# A minibinder against beta-lactoglobulin-1

The target was beta-lactoglobulin-1: TNIPQTMQDLDLQEVAGKWHSVAMAASDISLLDSEEAPLRVYIEKLRPTPEDNLEIILREGENKGCAEKKIFAEKTESPAEFKINYLDEDTVFALDSDYKNYLFLCMKNAATPGQSLVCQYLARTQMVDEEIMEKFRRALQPLPGRVQIVPDLTRMAERCRI

The starting design was a 78-residue minibinder: MLERLLELLERLLREFKEQGVSSRRIEYFIHLVRSAERSYRETGDEEEFRRAKRDIFRRIRRYFRRNGIDVDLDALEQ

The two are predicted to dock like this:
């Protein structure tokens, strides 16, 4: 039988609202290892649209500060997968969520399969729940590229963390 | 192998940071180049490296075209 990597039953309207990026993982730490790293972004809010697309409000580090960005994610034929043009031809996909406490959201790029993957544990509060963290670790295991949780995000320059 | 491309990208990165302009796209290109080289060092897979190189240059050309950056990338791809 199949073991799918993405949610087959995502209820998009239920991911709406405020989220906090409480853990991040990457196939290559250079994607996350500074406030200006290419995929080091802090998800602030998700807004489903009436057409089942998704607006993603995020914050990212710039050379001297922090910028808020709004990214439009277009639905695909897979309910948990969206196309965005954040760093050119990116795909965002959901691994799992209970909607009220956590959402595991990943971004990948086709140019270097398995080497450009970043995933985040998003939580409704700023606190990490260890049972959910373990779910996150398990959700990462079947992904390509040996995705590893970055262990000390709080010691990096965090101008944009909320 | 992709040494000259990396030198160009690192120069652009410094310039963008000095100007206060977003440099994330340049940093991502640098990541793609280094990932391709790392994979090649680890596997020796010539065909995979060639495909990655072609794709990386395609993305950079598209970005340069959109942003009016006039650099001869064909010479670097040789």
């Amino acid at each position: 039988t199949n073991i799918p990597q993405t949610m087959q039953d995502l209820d998009l309207q239920e991911v709406a609202g405020k989220w906090h990026s409480v853990a991040m993982a990457a196939s290559d730490i250079s994607l996350l290892d500074s406030e200006e790293a290419p995929l080091r972004v802090y998800i602030e809010k998700l807004r489903p649209t009436p057409e089942d697309n998704l607006e993603i409000i995020l914050r990212e580090g710039e050379n001297k500060g922090c910028a808020e960005k709004k990214i439009f994610a277009e639905k695909t034929e897979s309910p948990a997968e969206f196309k965005i043009n954040y760093l050119d031809e990116d795909t965002v996909f959901a691994l799992d969520s209970d909607y009220k406490n956590y959402l595991f959201l990943c971004m990948k790029n086709a140019a270097t399969p398995g080497q450009s993957l970043v995933c985040q544990y998003l939580a409704r509060t700023q606190m990490v729940d260890e049972e959910i963290m373990e779910k996150f670790r398990r959700a990462l295991q079947p992904l390509p590229g040996r995705v590893q949780i970055v262990p000390d995000l709080t010691r990096m320059a965090e101008r944009c963390r909320i | 192998m992709l040494e000259r491309l990396l030198e160009l990208l690192e120069r652009l990165l410094r310039e963008f940071k000095e100007q206060g302009v977003s440099s994330r796209r340049i940093e991502y290109f640098i990541h793609l180049v280094r990932s391709a080289e790392r994979s090649y060092r680890e596997t020796g897979d010539e065909e995979e490296f060639r495909r990655a190189k072609r794709d990386i240059f395609r993305r950079i050309r598209r970005y340069f075209r959109r942003n009016g950056i006039d650099v001869d990338l064909d010479a670097l791809e040789q």

All structures and outcomes here are computer predictions, drawn from a model of the interface rather than from measurement.

## R25Q, E27R and D55S

Together, R25Q, E27R and D55S were predicted to be tolerated, leaving binding about unchanged. In the binder's second helix, Q25 stayed against target L87 but lacked the arginine's hydrogen bond to the backbone of target Y86, while R27 traded target P38 for a hydrogen bond to the E36 backbone. In the third helix, S55 gave up a glancing contact with target A111. Gains and losses may have cancelled, and the starting sequence remained the working design.

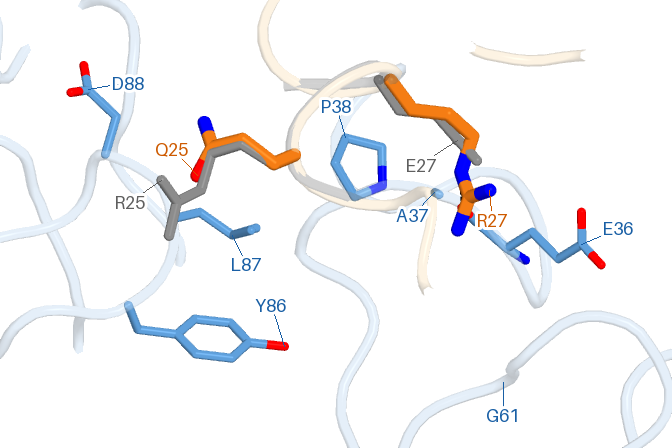
E27R and R25Q near target E36, P38, Y86 and L87, with old side chains gray, new ones orange and target residues blue. The close-ups each come from a single predicted structure, whose polar contacts are dashed; only those that persist from model to model count as bonds in the text.

## K17L, R24Y, R25M and E27N

The combination of K17L, R24Y, R25M and E27N was predicted to bind far worse, and could not be placed reliably on the target. Binder R24 had hydrogen-bonded to the backbone of target E35, A37, P38, R40 and G61 and formed a salt bridge with E60. Tyrosine cannot reproduce that spread of hydrogen-bond donors, which makes R24Y the likeliest cause, though it was never tried alone.

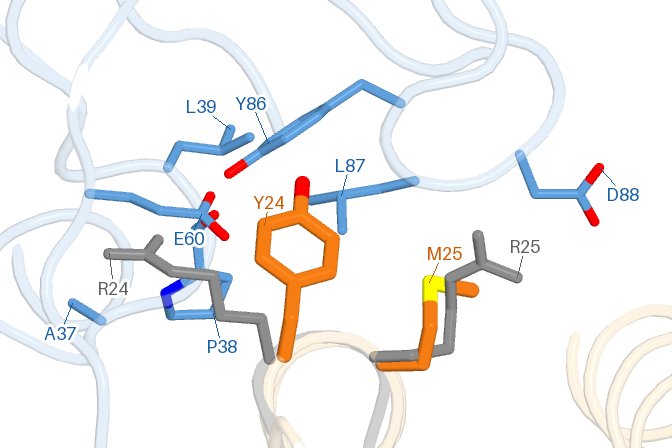
R24Y and R25M laid onto the earlier design's pose, near target P38, E60, Y86 and L87.

## E27R

On its own, E27R was predicted to improve binding. The glutamate had rested on target P38; arginine kept that contact and also reached target E36, forming a salt bridge. Exchanging a negative charge for a positive one beside this acidic loop probably explains the gain, which came even though binder R59 lost its salt bridge to target D88. This became the working design.

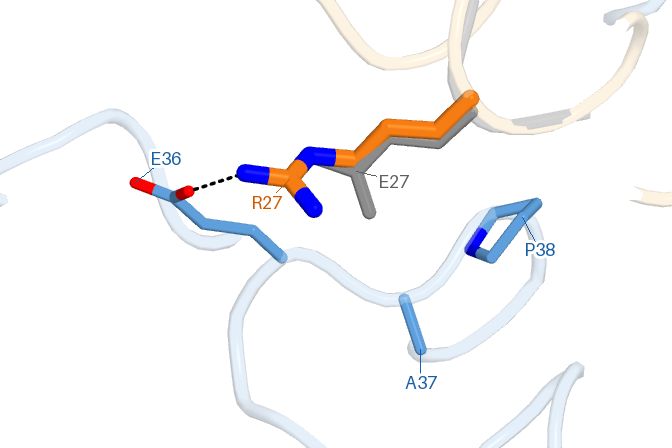
E27R beside target E36, A37 and P38.

## R25Q, D45N and R62H

With R25Q, D45N and R62H, the design scored below the working design and was dropped. Q25 again lost the hydrogen bond to target Y86. H62, in the binder's third helix, did not replace the arginine's salt bridges to target D88 and E89, and binder Y28 drew away from target N109. The loop residue at binder position 45 touched the target in neither form. The lost polar contacts offer a plausible explanation, but no single replacement can be blamed.

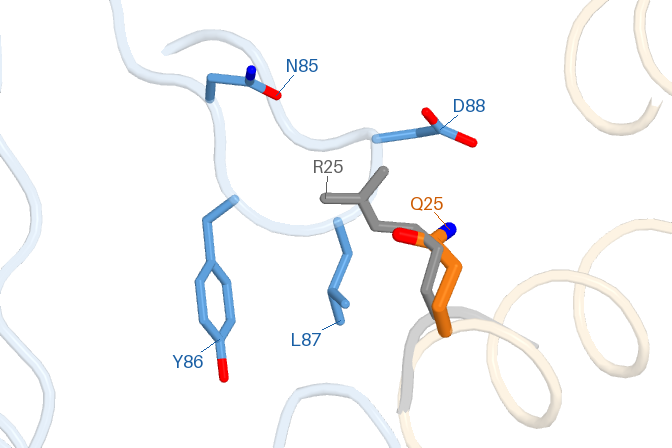
R25Q next to target Y86, L87 and D88.

## E3D, R25Q, K53R and Y63F

The set E3D, R25Q, K53R and Y63F was predicted to be advantageous, and all four were carried forward. This time Q25 both lay against target L87 and hydrogen-bonded to its backbone, in place of the old bond to Y86. Binder positions 3, 53 and 63 had no lasting contact before or after. Since R25Q had also appeared in an unchanged design and a poorer one, the contacts do not settle where the gain came from.

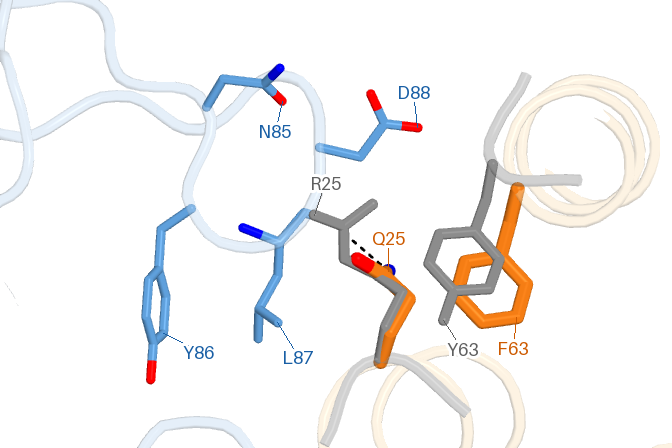
R25Q and Y63F, with target N85, Y86, L87 and D88.

## G20L, R59Q and R62H

Binding was predicted to be impaired by G20L, R59Q and R62H, so none was kept. L20, in a binder loop, added contacts with target E36, G61 and E62. Q59 still hydrogen-bonded to target D88, but lacked the arginine's salt bridge there and its bond to N109, while H62 again left D88 and E89 unengaged. Removing two positive charges from opposite this acidic patch probably outweighed whatever the leucine offered.

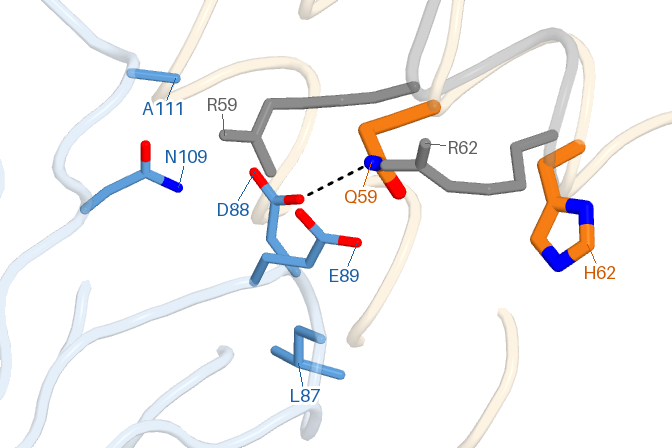
R59Q and R62H near target D88, E89 and N109.

## Q25M, H31R, L32E and R58I

A design carrying Q25M, H31R, L32E and R58I scored far below the working design, and the binder shifted on the target. Binder H31 had touched target D28 and L31 and hydrogen-bonded to S116; arginine turned instead to target S30, D33 and P38. E32 lost the leucine's contact with target T112, I58 lost a salt bridge to target E89, and M25 could not hydrogen-bond to the L87 backbone. Binder R24 also lost part of its backbone network, so the new salt bridge to D33 seems to have been poor compensation.

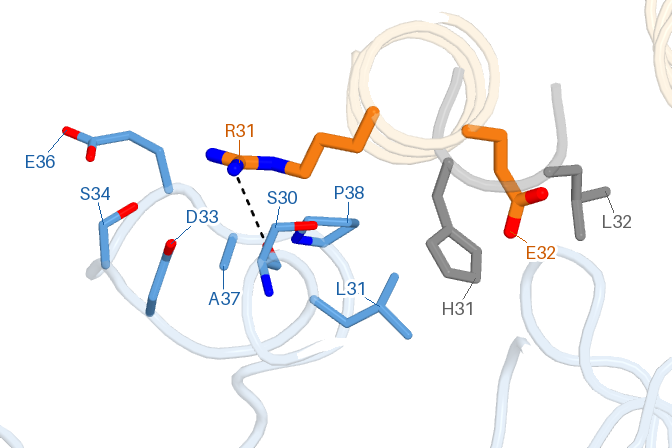
H31R and L32E near target S30, L31, D33 and P38.

## Y28E

The single replacement Y28E was predicted to be severely damaging, leaving no dependable binding mode. From the binder's second helix, the tyrosine had lain against target L31, P38 and L87 and hydrogen-bonded to N109 and S116. Glutamate put a charge into these largely nonpolar surroundings, close to acidic target residues, and removed the broad ring that presumably filled the space.

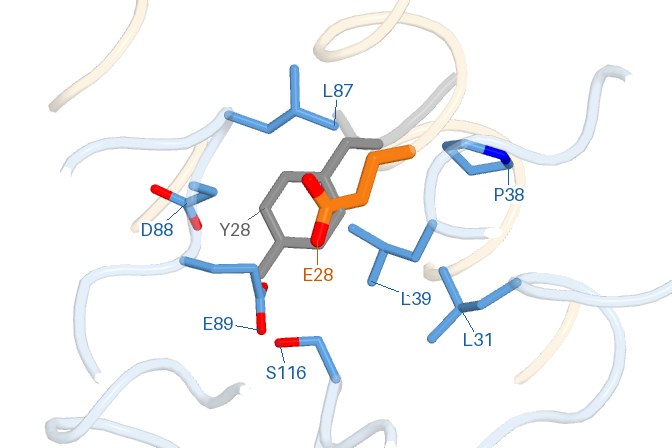
Y28E among target L31, P38, L39, L87 and S116.

## F29L, R62H and L76I

F29L, R62H and L76I were together predicted to bind better, and entered the working design. Unlike in its earlier appearances, H62 touched target D88 and hydrogen-bonded to it, replacing the arginine's salt bridges. Binder D55 gained a hydrogen bond to target N109, and binder R59 one to the backbone of L87. Neither L29 nor I76 had a persistent contact, but they may have adjusted how the helices sat together. The histidine alone cannot be credited.

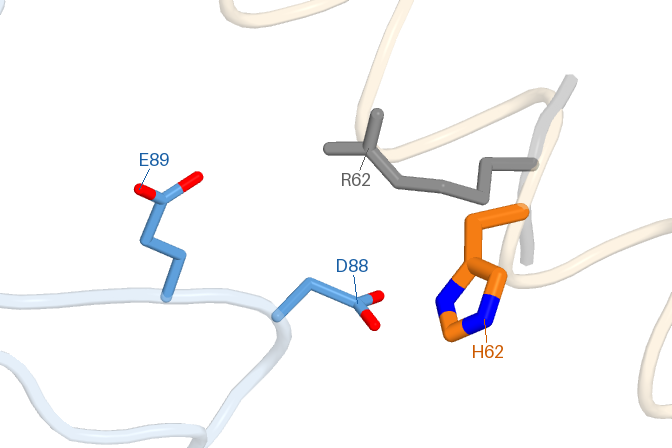
R62H facing target D88 and E89.

## S23T

S23T was predicted to be neutral. Neither serine nor threonine at this binder loop position, just ahead of R24, held a contact with the target, so the added methyl group apparently had little to affect. The serine was retained.

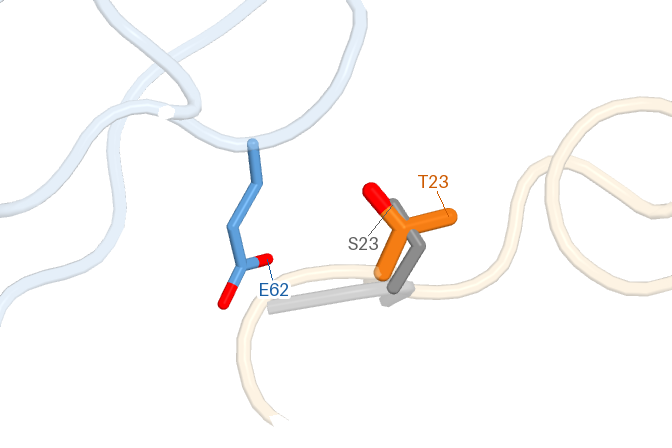
S23T near target E62.

## R27E, L29F and H62R

Restoring three starting residues through R27E, L29F and H62R was predicted to impair binding greatly. E27 still touched target P38 but brought a like charge close to E36, while F29 and R62 only grazed target D88. The recently gained hydrogen bonds from binder D55 and R59 disappeared too. Repulsion at position 27 fits the earlier result for E27R alone, although the other reversions may have contributed.

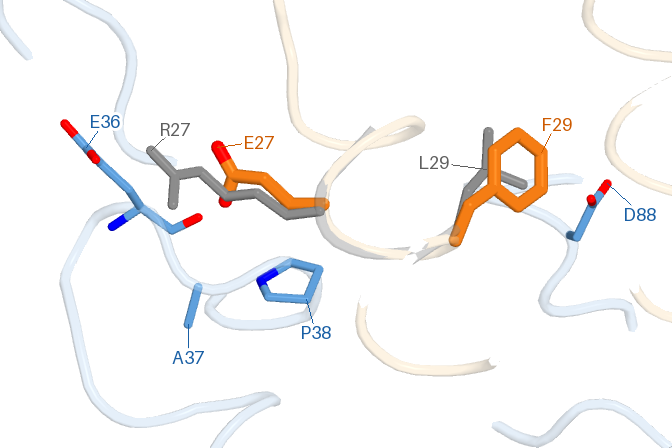
R27E and L29F, with target E36, P38 and D88.

## V21L, R27N and Y28H

The design with V21L, R27N and Y28H scored far below the working design. N27 kept target P38 but lost E36. H28 hydrogen-bonded to target E89 and the L87 backbone, yet gave up the tyrosine's contacts with target L31 and S116 and its bond to D90. Binder L21, like the valine, merely brushed target N63. A smaller ring at 28 and the lost charge at 27 could both have mattered.

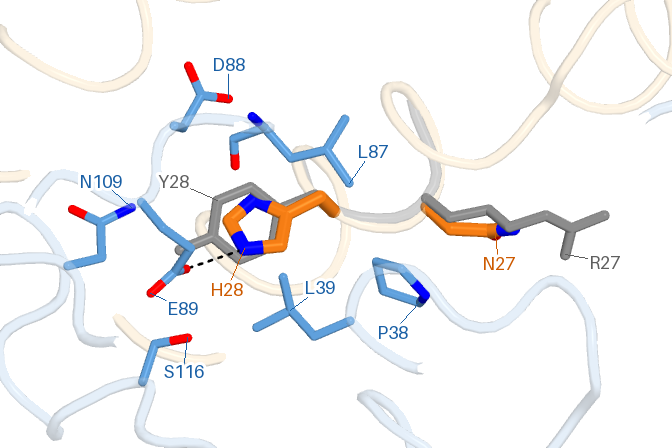
Y28H and R27N near target P38, L39, L87 and E89.

## Y28N, A36E, A52R and R59K

Y28N, A36E, A52R and R59K were predicted to be strongly damaging as a group. N28 retained only target P38 and L87 from the tyrosine's surroundings. K59 made a salt bridge with target D88, but lost the arginine's bridge to D90 and its hydrogen bonds to the backbone of L87, D88 and E89, which suggests that charge alone was not enough there. Binder R52 gained a hydrogen bond to target Q115, whereas binder E36 made no stable contact. R24 and H31 on the binder also lost hydrogen bonds.

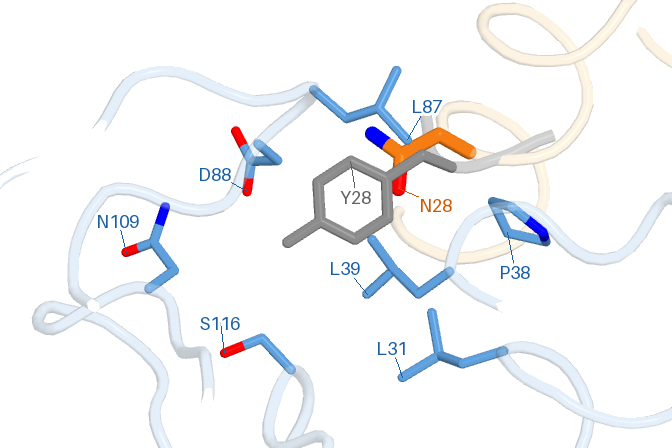
Y28N among target L31, P38, L39, L87 and S116.

## Q25F, R27D, Y28Q and H62R

With Q25F, R27D, Y28Q and H62R, the design was predicted to bind far worse, and the model found no convincing placement. New contacts could therefore not be read. The replacements removed the aromatic ring at binder position 28, put an acid where R27 had met target E36, and changed both Q25 and H62, which had hydrogen-bonded to target D88. The first two echo earlier losses.

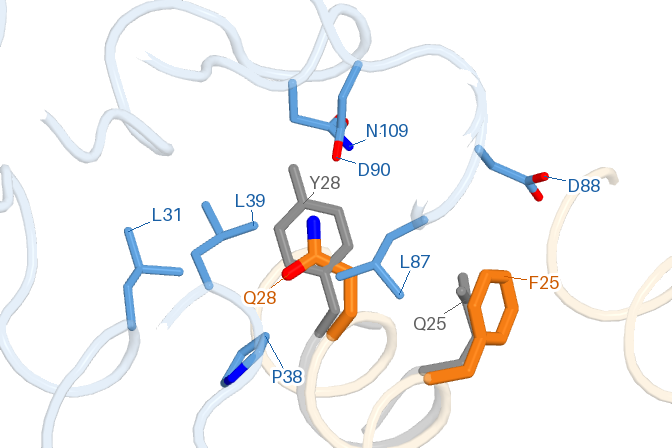
Y28Q and Q25F, with target L31, P38, L87 and D88.

## E47A, I60A and R66Q

E47A, I60A and R66Q, all in the binder's third helix, were predicted to improve binding and were carried forward. Positions 47 and 60 stayed clear of the target, and Q66 actually gave up a salt bridge to target D88. The contacts do not explain this gain, though it suggests that this particular bridge was dispensable.

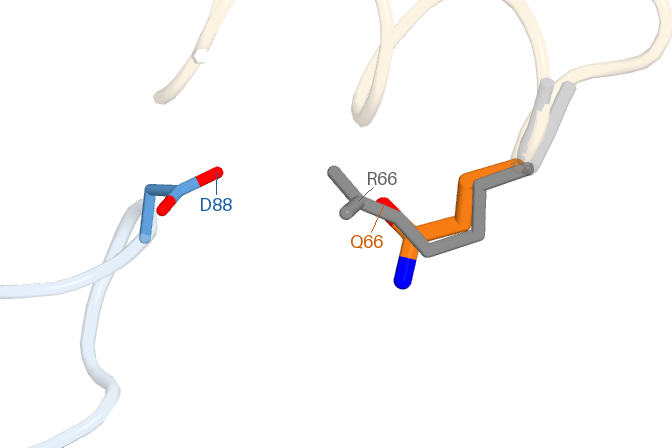
R66Q near target D88.

## R27N, S39H and H62R

The combination of R27N, S39H and H62R scored far below the working design and was not kept. N27 touched target P38 just as the arginine had, H39 made fuller contact with target Q115, and R62 replaced a hydrogen bond to target D88 with a salt bridge. These contacts give no obvious reason for the drop. Loss of positive charge near target E36 is one possibility, since every design that gave up R27 fared badly, though always with other replacements.

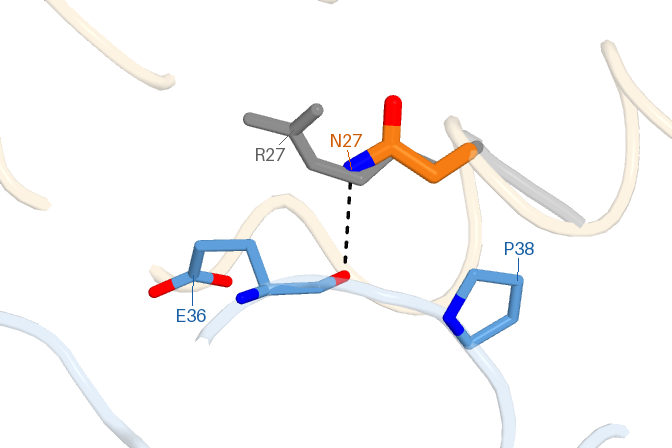
R27N beside target E36 and P38.

## The final design and what the target wants

The best design overall combined E3D, R25Q, E27R, F29L, E47A, K53R, I60A, R62H, Y63F, R66Q and L76I. It was predicted to bind far better than the start, with a confidently modelled interface.

Its sequence was: MLDRLLELLERLLREFKEQGVSSRQIRYLIHLVRSAERSYRETGDEAEFRRARRDIFRRARHFFRQNGIDVDLDAIEQ

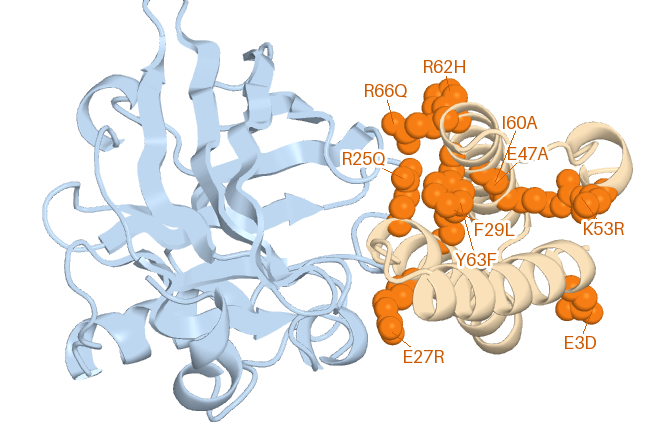
The whole final complex, with the target pale blue, the binder pale orange and side chains that differ from the start as orange spheres.

The predictions favored a binder whose second helix supplied both a hydrogen-bonding anchor and an aromatic one. Binder R24 engaged the backbone of target E35, A37, P38, R40 and G61, while binder Y28 lay among target L31, P38, L39 and L87. Position 27 favored arginine, probably for its charge near target E36, although that salt bridge did not persist in the final model. Binder H31 bridged target D28, L31, Q115 and S116, and binder Q25 rested on L87.

On the third helix, the predictions favored R59, whose guanidinium could reach both the backbone of the target's L87–E89 stretch and the charge of D90. Binder R58 and H62 met target D88, and binder D55 met N109. The evidence for H62 depended on the accompanying replacements, and extra salt bridges to D88 were not reliably helpful.

The predictions argued most directly against acids at binder positions 27 and 28. With less certainty, because the replacements came in groups, they also disfavored smaller polar residues at 28, asparagine at 27, and giving up R24, H31 or R59.